Target, a helix-turn-helix transcriptional regulator from Bacteroidota (possibly a single domain of it): MIENVCHKKEIMAIHDSMDVLSGKWKISILSSMCYYKERRFSDILNDLKGISNKQLSKELKELEQNKLVERTVLNTQPVAVNYKLTEYGWTLQDIIYNLANWGEKHRQVIFGDR

Starting design, an 86-residue minibinder: SKEEELKLLKEIMELADKVIEGDNKEAEKRLDETIKKLIPLIEDPMSTAIMFFLGYAFTSGVMDKKEAAESIKRQAKWLYEDLERQ

Predicted starting complex, target first:
Amino acid sequence: MIENVCHKKEIMAIHDSMDVLSGKWKISILSSMCYYKERRFSDILNDLKGISNKQLSKELKELEQNKLVERTVLNTQPVAVNYKLTEYGWTLQDIIYNLANWGEKHRQVIFGDR
Amino acid sequence: SKEEELKLLKEIMELADKVIEGDNKEAEKRLDETIKKLIPLIEDPMSTAIMFFLGYAFTSGVMDKKEAAESIKRQAKWLYEDLERQ
């Protein structure tokens, strides 16, 4: 029997995606940057009720390490740090959009029209 | 506050209806502005992410504007009803 290489590769790819996108905050952080195009740290902190400074810093660092988000120091008074999606980060747009659509339909299936 | 969140959600549903009814550029602008006021008040991060994306779809042209407004209204209604039960 031919080894099931396609299934193994698909399973590993799903794991990679979950490693990058999993958790309470990453999808909302990325979605904020889709909507606003770019955001300062304090803006994201205010957008996401309940996230701590430490948690947001960690999430942004991980997204930057995965090349999804770029961090830019702005030449302003006072100095501000700006975040936006990289060109690679924008490739997640369709994935997140499809998840949102599926989630809306799933809610209708589970809870009905309310 | 809960009262402010409920007020904004109701306003979003009303503005969405005006957009669905037809060419109303003032309603389109106010809908986007009102979504931005709502977002910091949403407690559930997944609900926040959905509203971010629907707002993006509404303003960017990736989705038909009437269709996006309908999705925004459904999400706002769901959040409104969920918040009232608390």

The site was largely helical. The binder's third helix laid A49, F52, F53 and Y56 across a surface that included target I27, S31, C34, Y35, W90, I96 and Y97. Its second helix also met target Y35, the following loop reached target K49, and its fourth helix faced target E104 and R107. All structures and outcomes here were computed, and none was confirmed by experiment.

The first mutant combined K36R and R74I. Binder K36 had rested against target Y35 and Y36, and R74 had formed a salt bridge with target E104. The pair made a likely poorer binder than the running best, then the starting design. R36 kept only Y35, I74 scarcely reached E104, and binder D32 lost its backbone hydrogen bond to Y35. Either substitution could have been responsible.

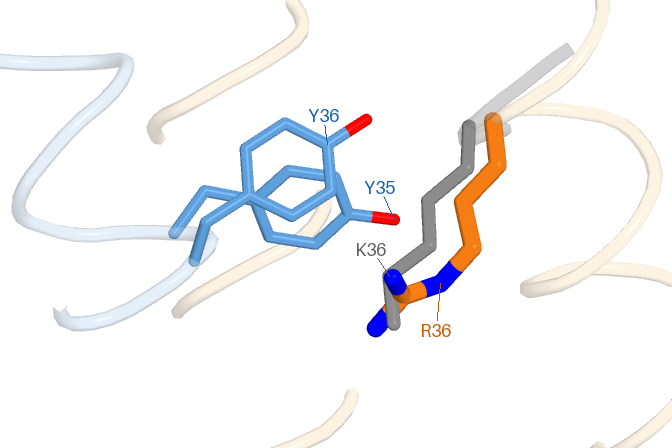
K36R beside target Y35 and Y36, with the old side chain in gray, the new one in orange and target residues in blue. In every panel, a dashed line is a polar contact in that particular model; the description keeps to bonds found in a majority of the models.

P40S came with W78D. Binder P40 had grazed target N46, D47 and K49, while W78 lay against target R107. The target was predicted to find this mutant a looser partner. No reliable bound structure emerged, so contacts could not explain the loss.

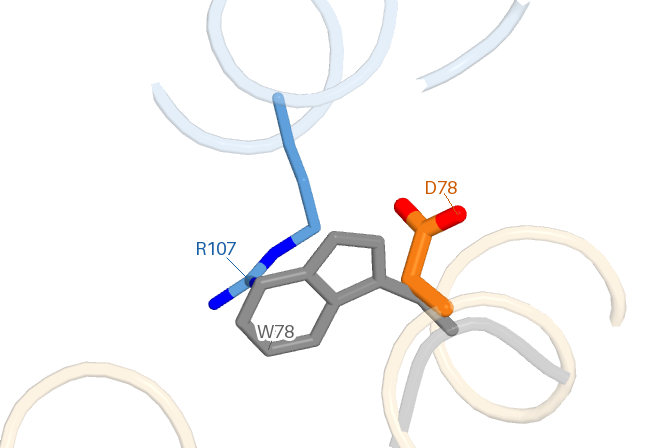
W78D with target R107.

I39K and R74K altered the binder's contact with target Y35 and D47 and its salt bridge to target E104, respectively. With both, the binder was predicted to hold the target far less firmly. Its placement was uncertain, and neither lysine could be singled out.

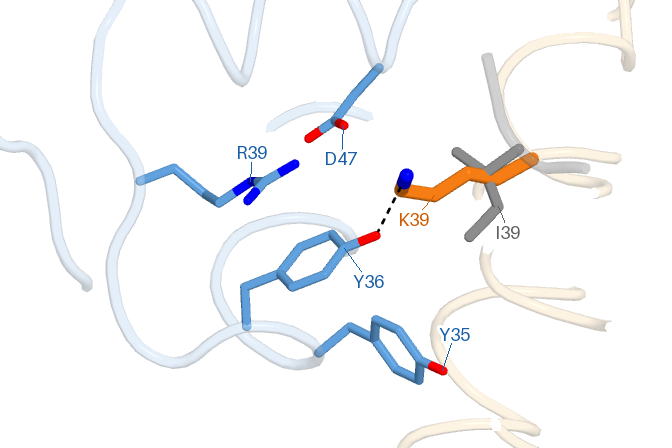
I39K among target Y35, Y36, R39 and D47.

R74H alone replaced the same partner of target E104, giving a binder likely on par with the running best. H74 leaned against E104 without a salt bridge, and binder Q75 gained a hydrogen bond to target R107, perhaps in compensation. The starting design was retained.

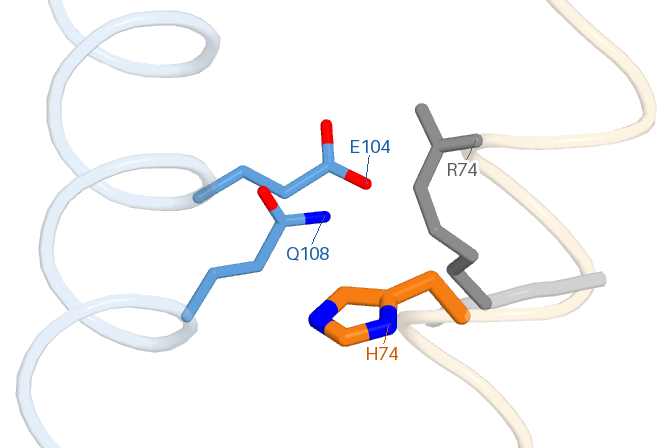
R74H near target E104 and Q108.

V62K changed a binder loop residue that had made no consistent contact. The target was expected to find the result a tighter partner. K62 lay along target Q93 and Y97 and formed a salt bridge with D94. Lysine apparently suited the spot because its long hydrocarbon stem could cover neighboring side chains while its charged tip reached the acid. This mutant became the running best.

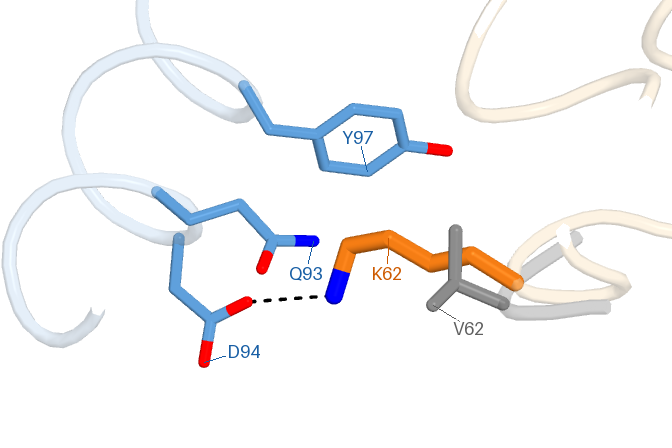
V62K with target Q93, D94 and Y97.

Y56H replaced a binder ring that touched target C34, Y35, W90 and Q93, hydrogen-bonding to the last. In the model, the binder held the target about as firmly. H56 preserved most of that packing and the bond to Q93, and added hydrogen bonds to target K37 and the C34 backbone, although binder I39 left Y35. Either polar ring seemed adequate, and tyrosine stayed.

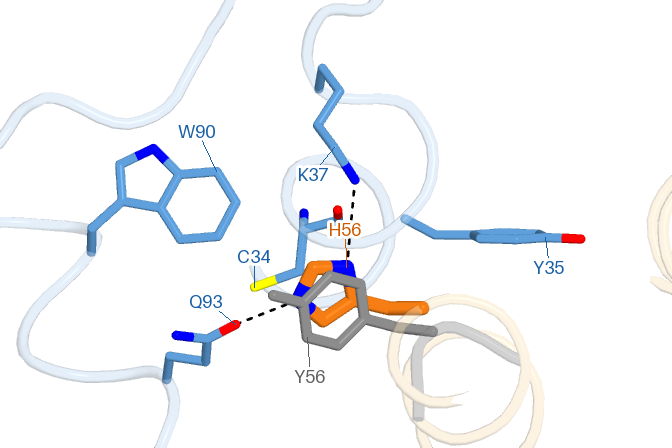
Y56H among target C34, Y35, K37, W90 and Q93.

P40K and S47N changed binder residues at the margins, P40 near target N46, D47 and K49, and S47 near target R107. This was likely a poorer binder than the running best. Neither new side chain made a firm contact, and the salt bridge from binder E43 to target K49 disappeared. That loss may have mattered, whichever substitution caused it.

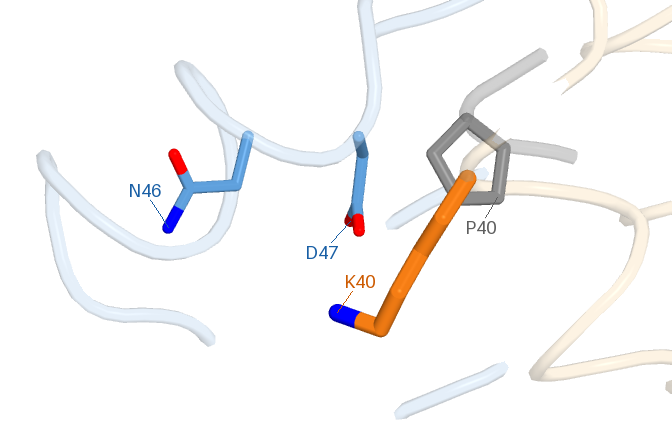
P40K near target N46 and D47.

D32S replaced a binder residue hydrogen-bonded to target Y35, partly through the backbone. The prediction was for a looser partner. S32 only brushed Y35, while binder I35 lost that ring and I39 lost target D47. The aspartate probably helped to seat the whole second helix.

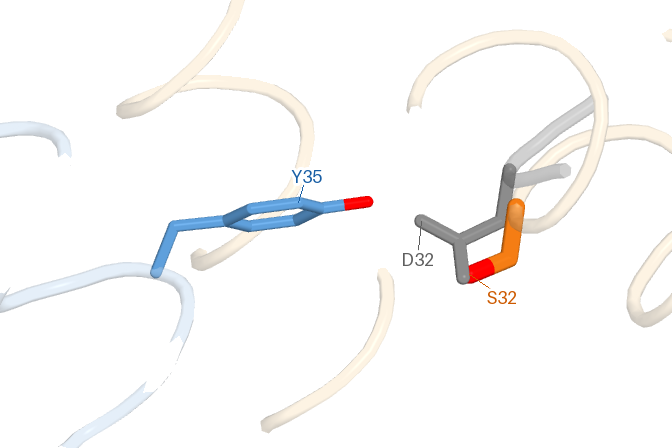
D32S beside target Y35.

E43I replaced the binder glutamate paired with target K49. The binder was then expected to hold the target less firmly. I43 hardly met the lysine, which suggested that a branched hydrocarbon could not stand in for a complementary charge.

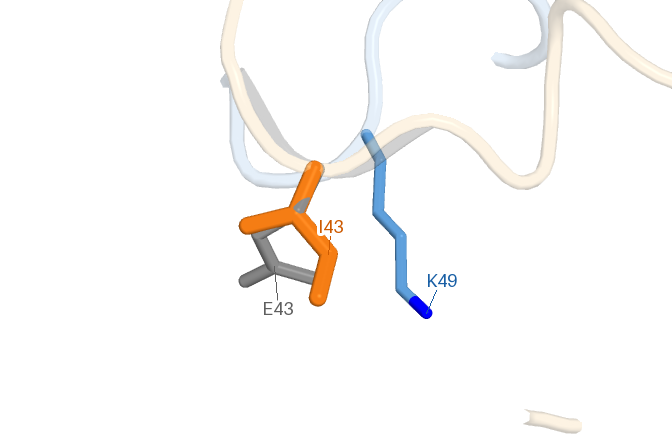
E43I beside target K49.

P40D was paired with S71R. Binder P40 had only skirted target N46, D47 and K49, and S71 target E104. The mutant was likely a far poorer binder than the running best, and could not be placed with confidence. An aspartate near target D47 might have been repelled, but no structure supported this.

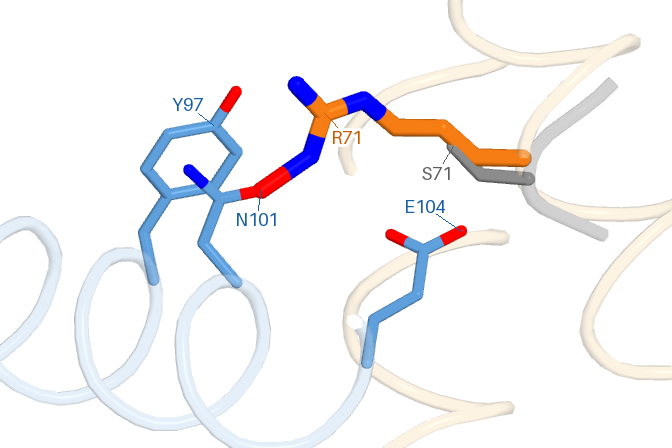
S71R with target Y97, N101 and E104.

F52I changed a central binder residue that spanned target S31, S32, Y35, Y36 and D47. The target was predicted to find it a looser partner. I52 retained S31, S32 and Y35. Binder A49 lost target I27 and the bridge to K49 broke, despite new contacts with target Y97 and Q108. Isoleucine branches close to the backbone and may have shifted the helix's seating.

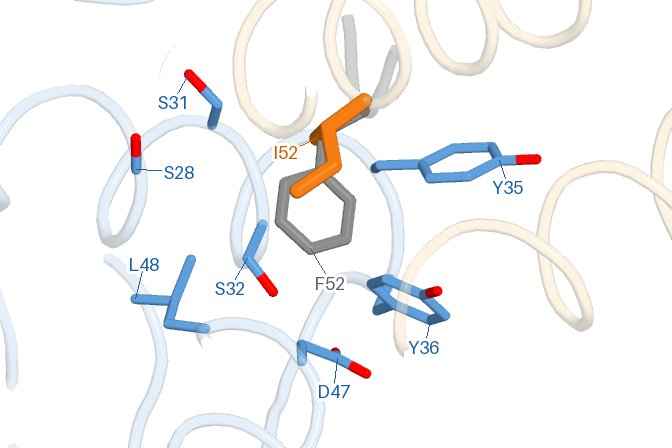
F52I among target S28, S31, S32, Y35, Y36, D47 and L48.

F52I was then combined with R74K, altering both that central contact and the bridge to target E104. The modelled binder held the target far less firmly. The losses at target I27 and K49 recurred, though binder P40 gained a backbone hydrogen bond to K49, and K74 only skimmed target E104, Q108 and D113. Since F52I alone had cost less, lysine seemed to add a penalty, perhaps by neither bridging to E104 like arginine nor resting against it like histidine.

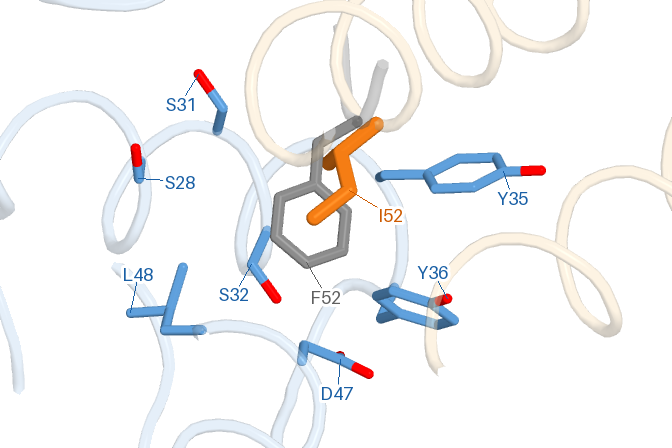
F52I from the double mutant, with target residues including S31, S32 and Y35.

F52L and S71R changed the same central phenylalanine and the binder serine at the edge of target E104. Together they gave a likely better binder than the running best, and both were carried forward. L52 touched the same target residues as isoleucine had, but the I27 and K49 contacts survived, possibly because leucine branches farther out. R71 hydrogen-bonded to target N101 and formed a salt bridge with E104, while binder I39 left Y35. Credit could not be divided, but the result cast suspicion on P40D in the earlier S71R mutant.

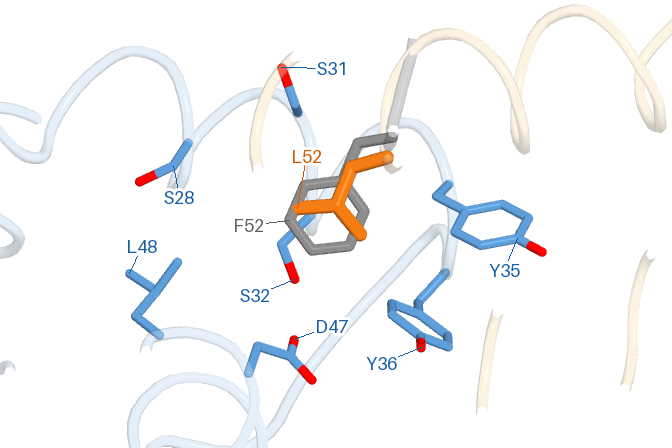
F52L with target residues including S31, S32 and Y35.

F58L changed a binder residue with no lasting target contact. The target was expected to find it an essentially unchanged partner. L58 also stayed clear of the interface, and added contact between binder D32 and target Y35 brought no evident benefit. The substitution was not kept.

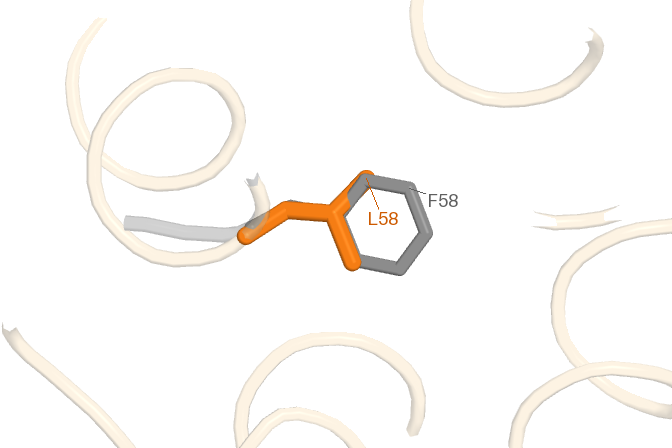
F58L, with no target residue near enough to be drawn.

D32S returned with M63E, changing the binder's hydrogen-bonding partner for target Y35 and a methionine lying against target Y97. The binder was predicted to hold the target far less firmly. S32 kept a hydrogen bond to Y35, but the backbone bond was lost. E63 touched and hydrogen-bonded to Y97, while binder K62 slipped off target Q93. A charge may have fitted poorly against the ring, although D32S had already been unfavorable alone and M63E was never isolated.

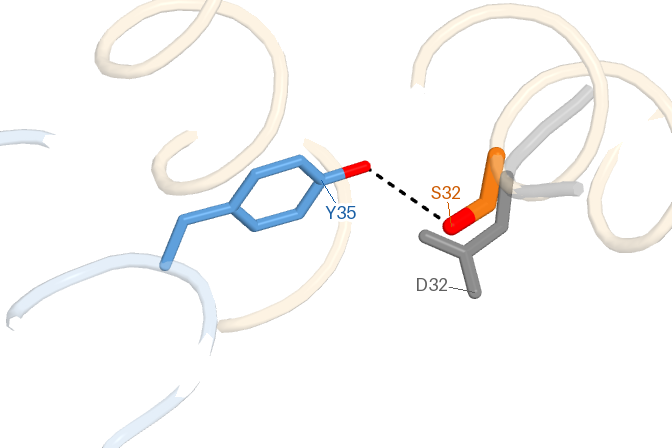
D32S from the double mutant, beside target Y35.

A57L enlarged a binder residue that had made no regular target contact. The result was likely a better binder than the running best, and took its place. L57 reached target Y97, and binder F53 gained contact with Q93 as Y56 stopped packing there. Leucine probably covered aromatic surface that alanine was too short to reach.

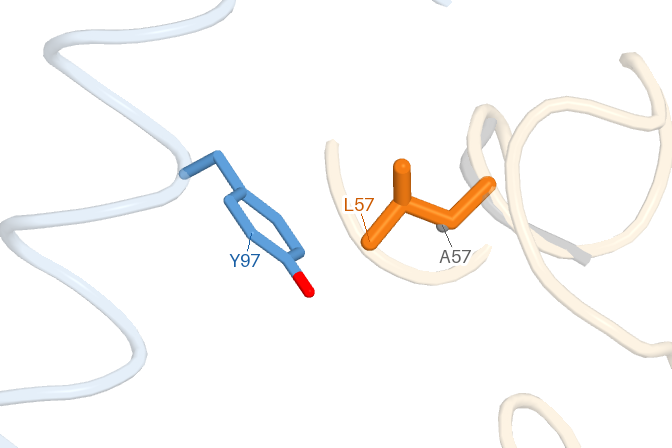
A57L beside target Y97.

W78Q replaced a binder ring that by then lay against target E104 and R107. The predicted partnership was about unchanged, and tryptophan was retained. Q78 only grazed R107, so the ring's contacts apparently contributed little.

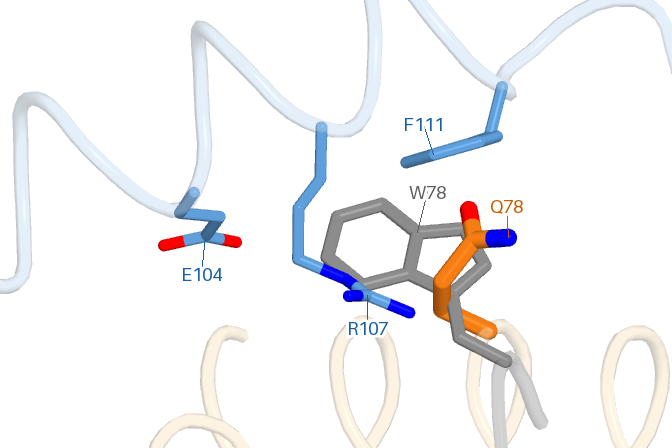
W78Q near target E104, R107 and F111.

The best design overall carried F52L, A57L, V62K and S71R. It had a confidently modelled interface and was predicted to bind far better than the start.

Final design: SKEEELKLLKEIMELADKVIEGDNKEAEKRLDETIKKLIPLIEDPMSTAIMLFLGYLFTSGKMDKKEAAERIKRQAKWLYEDLERQ

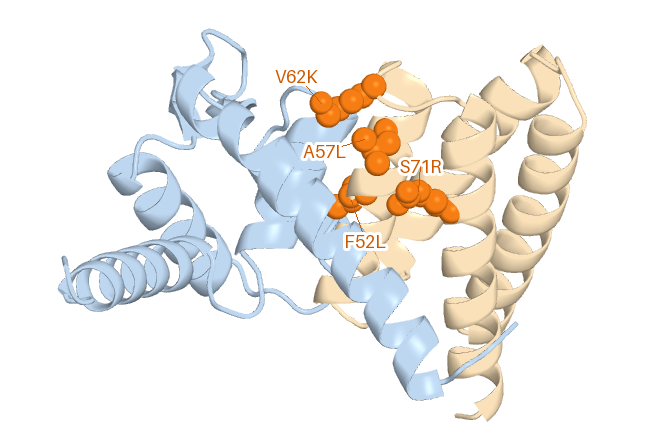
The final complex, with the target in pale blue, the binder in pale orange and side chains that differ from the start as orange spheres.

The predictions favored a nonpolar center on the binder's third helix, with leucine or phenylalanine at 52 against target S31, S32 and Y35, and leucine at 57 joining F53 and M63 on target Y97. Position 56 accepted either tyrosine or histidine. Around this center they favored matched polar partners: binder D32 for target Y35, E43 for K49, K62 for D94 and, alongside L52, R71 for N101 and E104. Arginine or histidine served at 74, while 58 and 78 tolerated leucine and glutamine, respectively. The predictions disfavored isoleucine at 52 or 43, serine at 32 and probably lysine at 74. Every mutant that replaced binder P40 also fared worse, though always with a second substitution, so keeping that proline was the cautious choice.